The target was the twitching motility protein PilT.

Target sequence: MLHIFCDRKGSGKTKSLIESANKMAINSKGNVVYIDDDNGPIFQLDNKIRFISTEEYDLKDSNHFYGFLCGILSQDYDVSVVYVDGLFNIIERKIDDTAHLFSKIEKLSQKYNVDFYLNINIEKHEVPEFMKKYIA

Starting minibinder sequence: SREKAKLRPKLKNILNRAKIFLDNVVKGKVDANIVKFKSEELKAYYEEVKEAGKDNLTEESEELIRKIEEEFEKLEKEIDEVLAAQ

Every structure here, like every gain, loss or tie in binding, was computed rather than measured.

## Round 1: position 13

Changing the binder's asparagine 13 to tyrosine brought a large decline in predicted binding. From the first helix, asparagine had hydrogen-bonded to the backbone of target Asn47 and Ile49. Tyrosine rested against target Arg50 instead, apparently a poor trade for those bonds.

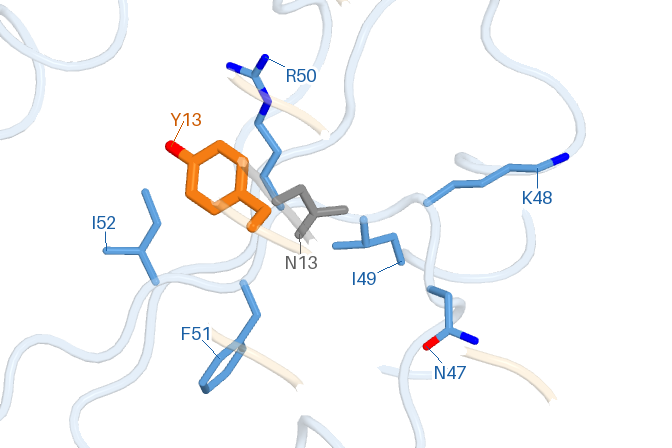
Asparagine 13 to tyrosine near target Asn47, Ile49 and Arg50, with the old side chain gray, the new one orange and target residues blue. The close-ups each come from a single predicted structure, whose polar contacts are dashed; only those that persist from model to model count as bonds in the text.

## Round 2: positions 16 and 17

Asparagine 16 to isoleucine with arginine 17 to tryptophan was predicted to hurt binding relative to the starting design. Tryptophan covered the target around Ile42 and Asn47, but gave up arginine's hydrogen bonds there. Isoleucine lost asparagine's bond to the backbone of target Phe51. Either change could have been responsible.

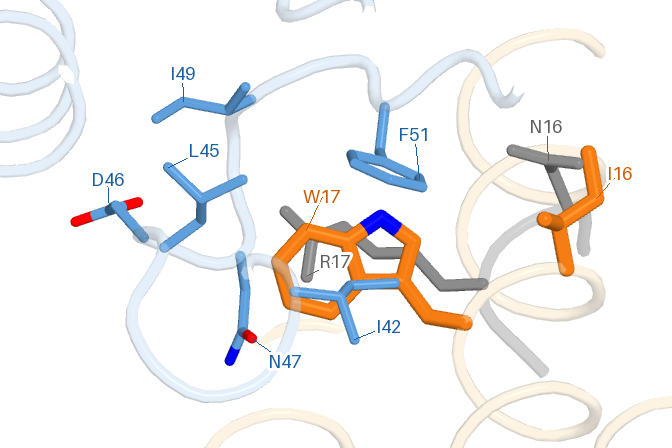
Asparagine 16 to isoleucine and arginine 17 to tryptophan, near target Ile42, Asn47 and Phe51.

## Round 3: position 17

Arginine 17 to glycine versus the starting design: a large predicted advantage to the start. Arginine's branched tip can donate several hydrogen bonds, and here it reached the backbone of target Ile42, Asp46 and Ile49. Glycine has no side chain to do that, though this variant could not be placed reliably on the target.

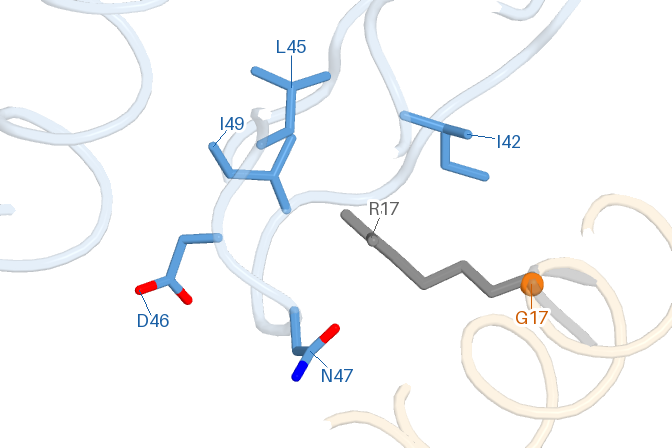
Arginine 17 to glycine, overlaid on the earlier design's pose, near target Ile42, Asp46 and Ile49.

## Round 4: positions 2 and 16

Introducing arginine 2 to asparagine and asparagine 16 to glutamine gave no real shift in predicted binding. The salt bridge to target Asp78 and the bond to target Phe51 both disappeared. Either they mattered little, or new packing by binder Pro9, Asn13 and Leu42 compensated.

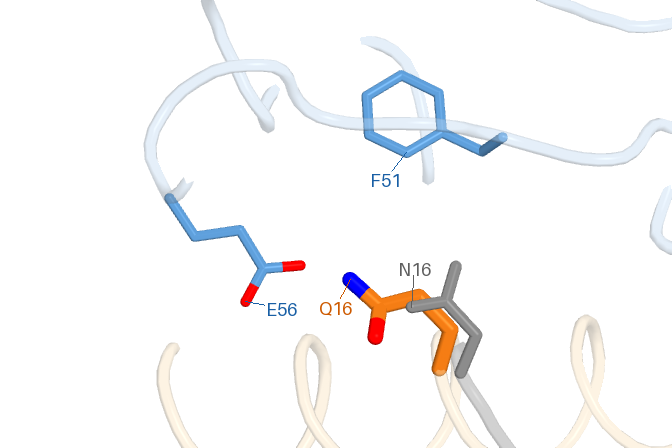
Asparagine 16 to glutamine, near target Phe51 and Glu56.

## Round 5: position 29

Lysine 29 to tyrosine was computed to be neutral for binding, so the starting design stayed. This loop lysine only grazed target Glu55, and tyrosine found no lasting partner.

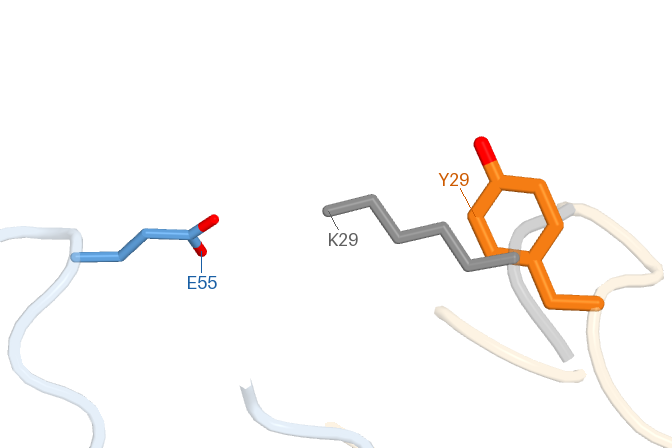
Lysine 29 to tyrosine, near target Glu55.

## Round 6: position 9

Proline 9 to leucine versus the starting design: predicted advantage to the variant, which became the best design so far. Proline had only brushed target Asp76, whereas leucine settled against it. Leucine also suits helices better than proline, so it may have steadied the binder's first helix.

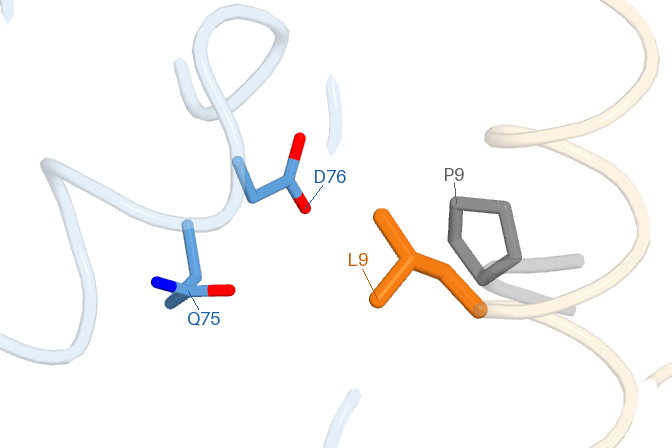
Proline 9 to leucine, near target Gln75 and Asp76.

## Round 7: position 24

Changing asparagine 24 to tyrosine improved predicted binding, and it was carried forward with Leu9. Asparagine had touched only target Phe43. Tyrosine kept that contact, spread onto target Asn39 and Gly40, and hydrogen-bonded to the Gly40 backbone. Its longer reach probably explained the gain.

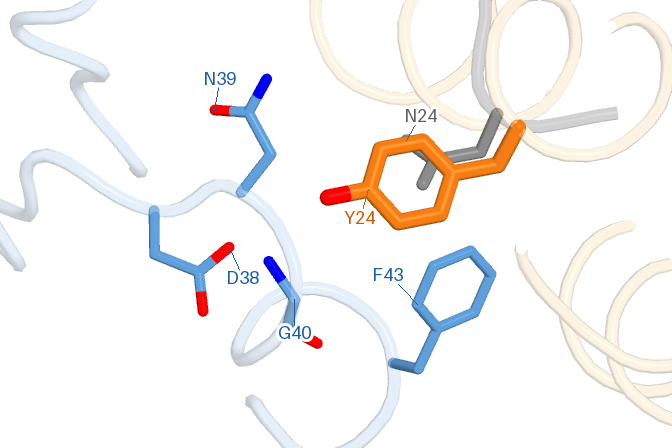
Asparagine 24 to tyrosine, near target Asn39, Gly40 and Phe43.

## Round 8: position 45

Tyrosine 45 to glutamine, in the second helix, was predicted to weaken binding relative to the best design so far. The ring had lain against target Asn47 and Lys48. Glutamine bonded to the Asn47 backbone but left Lys48. Binder Arg17 and Lys38 also lost bonds to the backbone of target Leu45 and Phe43, respectively.

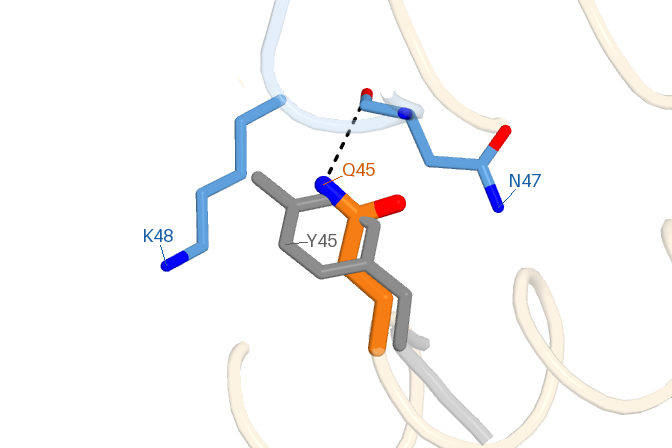
Tyrosine 45 to glutamine, near target Asn47 and Lys48.

## Round 9: positions 13 and 21

Asparagine 13 to isoleucine plus phenylalanine 21 to isoleucine, versus the best design so far: a large predicted disadvantage for the variant. Ile13 traded backbone hydrogen bonds for contact with target Arg50, while Ile21 kept target Phe43 but lost Ile42. The echo of round 1 made position 13 the likelier cause, without proving it.

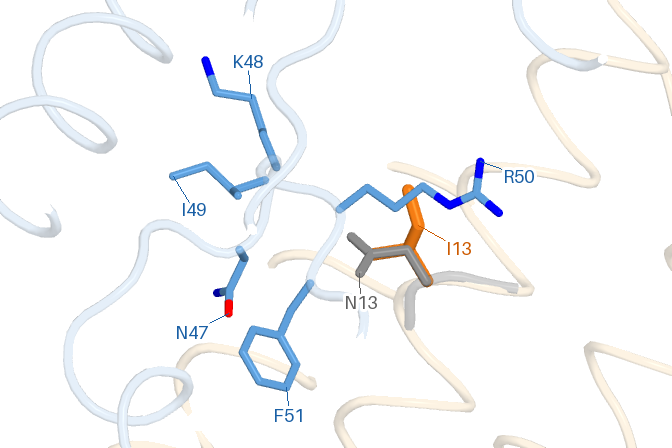
Asparagine 13 to isoleucine, near target Asn47, Ile49 and Arg50.

## Round 10: position 38

Changing lysine 38 to arginine left predicted binding about level. Both long, positive side chains leaned on target Phe43 and bonded to its backbone. Arginine added a bond to the backbone of target Leu45, without evident benefit, and was not kept.

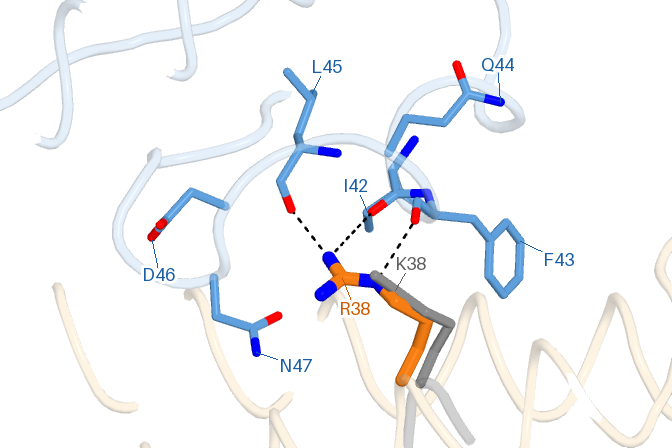
Lysine 38 to arginine, near target Phe43 and Leu45.

## Round 11: position 45

Tyrosine 45 to glutamate was predicted to be strongly detrimental. Glutamate formed a salt bridge with target Lys48, but the ring's packing vanished, along with the same bonds from binder Arg17 and Lys38 as in round 8. Charged groups are costly to pull from water, and the pairing may not have repaid that.

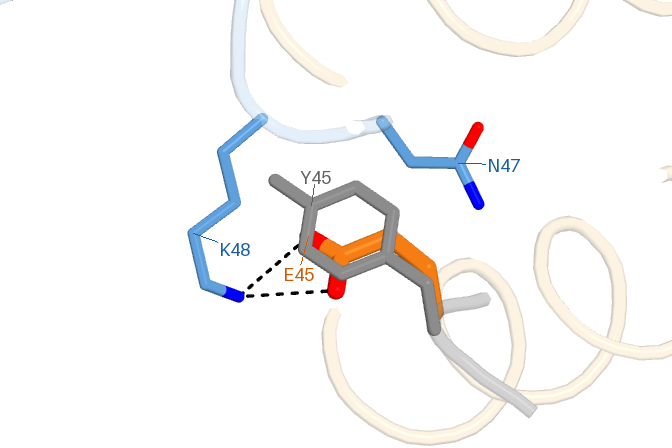
Tyrosine 45 to glutamate, near target Asn47 and Lys48.

## Round 12: positions 21 and 45

Phenylalanine 21 to isoleucine plus tyrosine 45 to alanine, versus the best design so far: a predicted tie, so neither was kept. Ile21 held both target Ile42 and Phe43 this time, and Ala45 still touched target Asn47. Neither ring seemed essential, suggesting that the earlier trouble at position 45 came from the polar replacements.

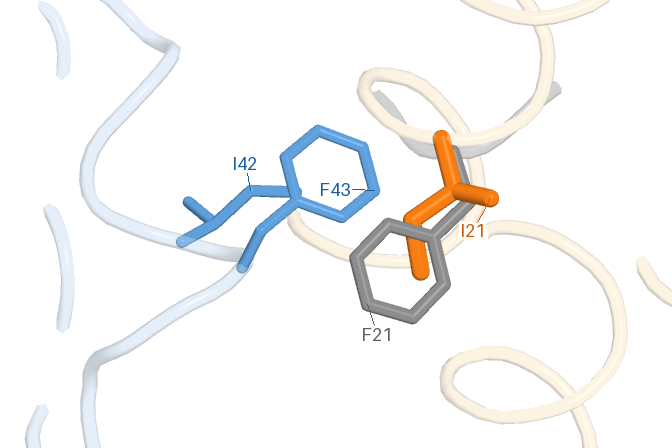
Phenylalanine 21 to isoleucine, near target Ile42 and Phe43.

## Round 13: position 13

Changing asparagine 13 to arginine produced a steep drop in predicted binding. Arginine reached target Asp76 for a salt bridge, but sat near the like charge of target Arg50. Asparagine's backbone bonds were gone again, the common thread in every replacement here and the likeliest cause.

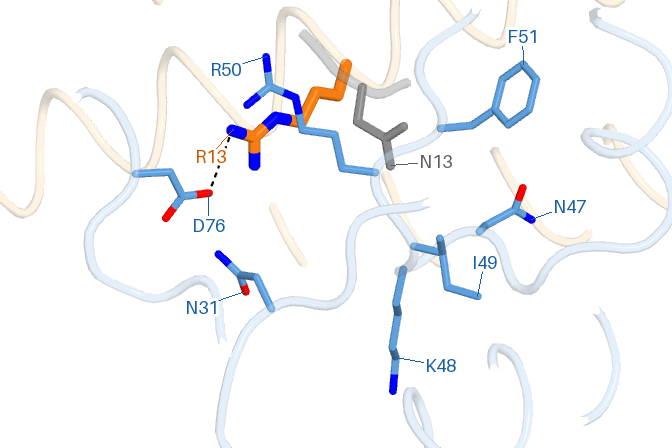
Asparagine 13 to arginine, near target Asn47, Ile49, Arg50 and Asp76.

## Round 14: positions 21 and 42

Phenylalanine 21 to aspartate with leucine 42 to proline was modelled as very harmful to binding. Aspartate lost target Ile42 and put a charge against hydrophobic Phe43. Proline, like leucine, only skimmed target Asn47, but may have distorted the binder's second helix. The two effects could not be separated.

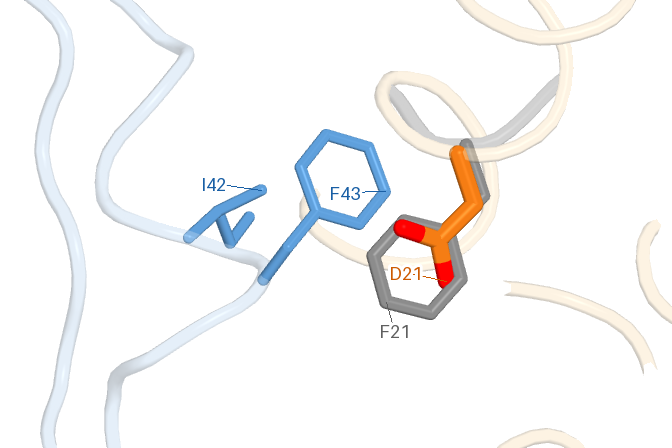
Phenylalanine 21 to aspartate, near target Ile42 and Phe43.

## Round 15: position 21

Phenylalanine 21 to tyrosine versus the best design so far: a tie in predicted binding, and phenylalanine stayed. Either ring covered target Ile42 and Phe43, and the added hydroxyl made no new bond to the target.

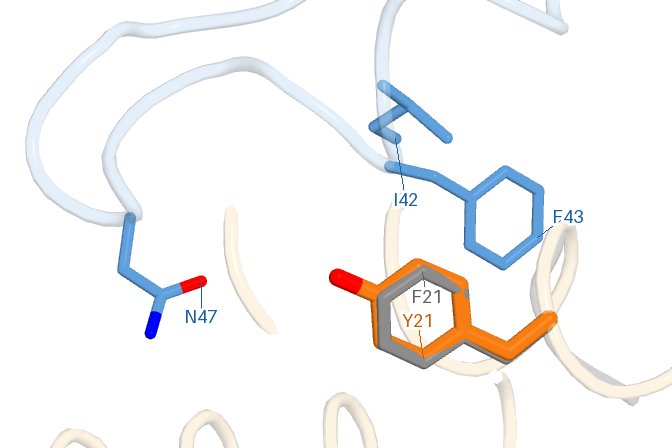
Phenylalanine 21 to tyrosine, near target Ile42, Phe43 and Asn47.

## Round 16: position 41

Changing glutamate 41 to arginine brought no clear shift in predicted binding. A backbone hydrogen bond between this second-helix residue and target Asn47 faded to a glancing contact. Neither that bond nor the side chain's charge appeared to count for much.

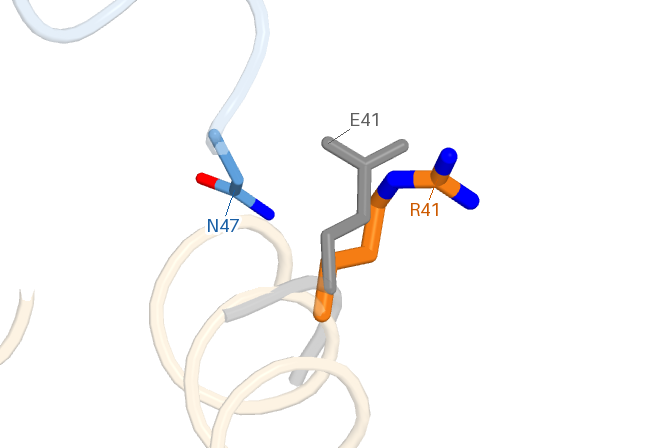
Glutamate 41 to arginine, near target Asn47.

## Round 17: position 20

Isoleucine 20 to serine was predicted to reduce binding. Isoleucine had nestled among target Asn39, Ile42 and Phe51. Small, polar serine hardly reached the first two, probably leaving this largely hydrophobic patch uncovered. Binder Asn16 also lost its bond to target Phe51.

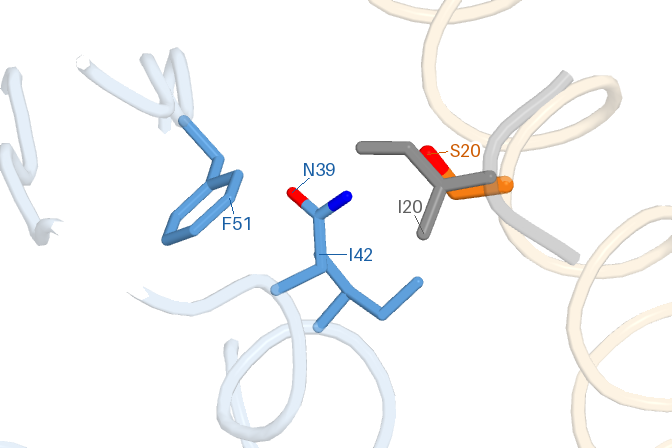
Isoleucine 20 to serine, near target Asn39, Ile42 and Phe51.

## Round 18: positions 10 and 35

Lysine 10 to aspartate plus valine 35 to alanine, versus the best design so far: predicted advantage to the variant, and both were kept. Neither residue at position 10 held a lasting target contact, and alanine gave up valine's contact with target Phe43. The contacts did not explain the gain, and neither change was tested alone.

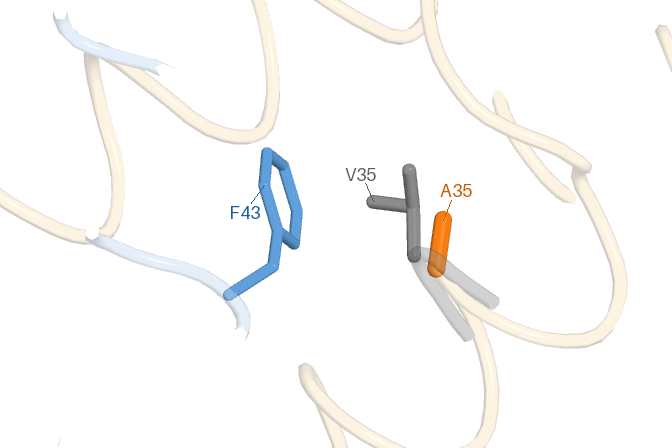
Valine 35 to alanine, near target Phe43.

## What the predictions favored

The best design overall combined proline 9 to leucine, lysine 10 to aspartate, asparagine 24 to tyrosine and valine 35 to alanine. It was predicted to bind far better than the start, with a confidently modelled interface.

Final sequence: SREKAKLRLDLKNILNRAKIFLDYVVKGKVDANIAKFKSEELKAYYEEVKEAGKDNLTEESEELIRKIEEEFEKLEKEIDEVLAAQ

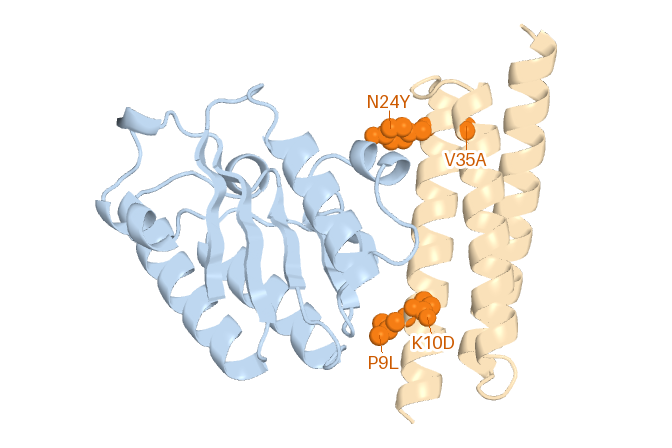
The whole final complex, with the target pale blue, the binder pale orange and side chains that differ from the start as orange spheres.

Above all, the predictions favored side chains that hydrogen-bonded to the target's backbone between Ile42 and Phe51. On the binder, that meant a compact amide, asparagine, at position 13 and a long donor, arginine, at 17.

Next came hydrophobic cover for target Ile42 and Phe43, from isoleucine at binder position 20 and an aromatic ring, or possibly isoleucine, at 21. The individually tested gains extended the packing along that same helix, with leucine at 9 and tyrosine at 24. On the second helix, lysine or arginine served at 38, and tyrosine at 45, where alanine was tolerated in a paired change.

The predictions argued against replacing binder Asn13 or Arg17, putting a small polar residue at 20, using glutamine or glutamate at 45, or combining a charge at 21 with proline in the second helix. New salt bridges did not make up for the hydrogen bonds or packing they displaced.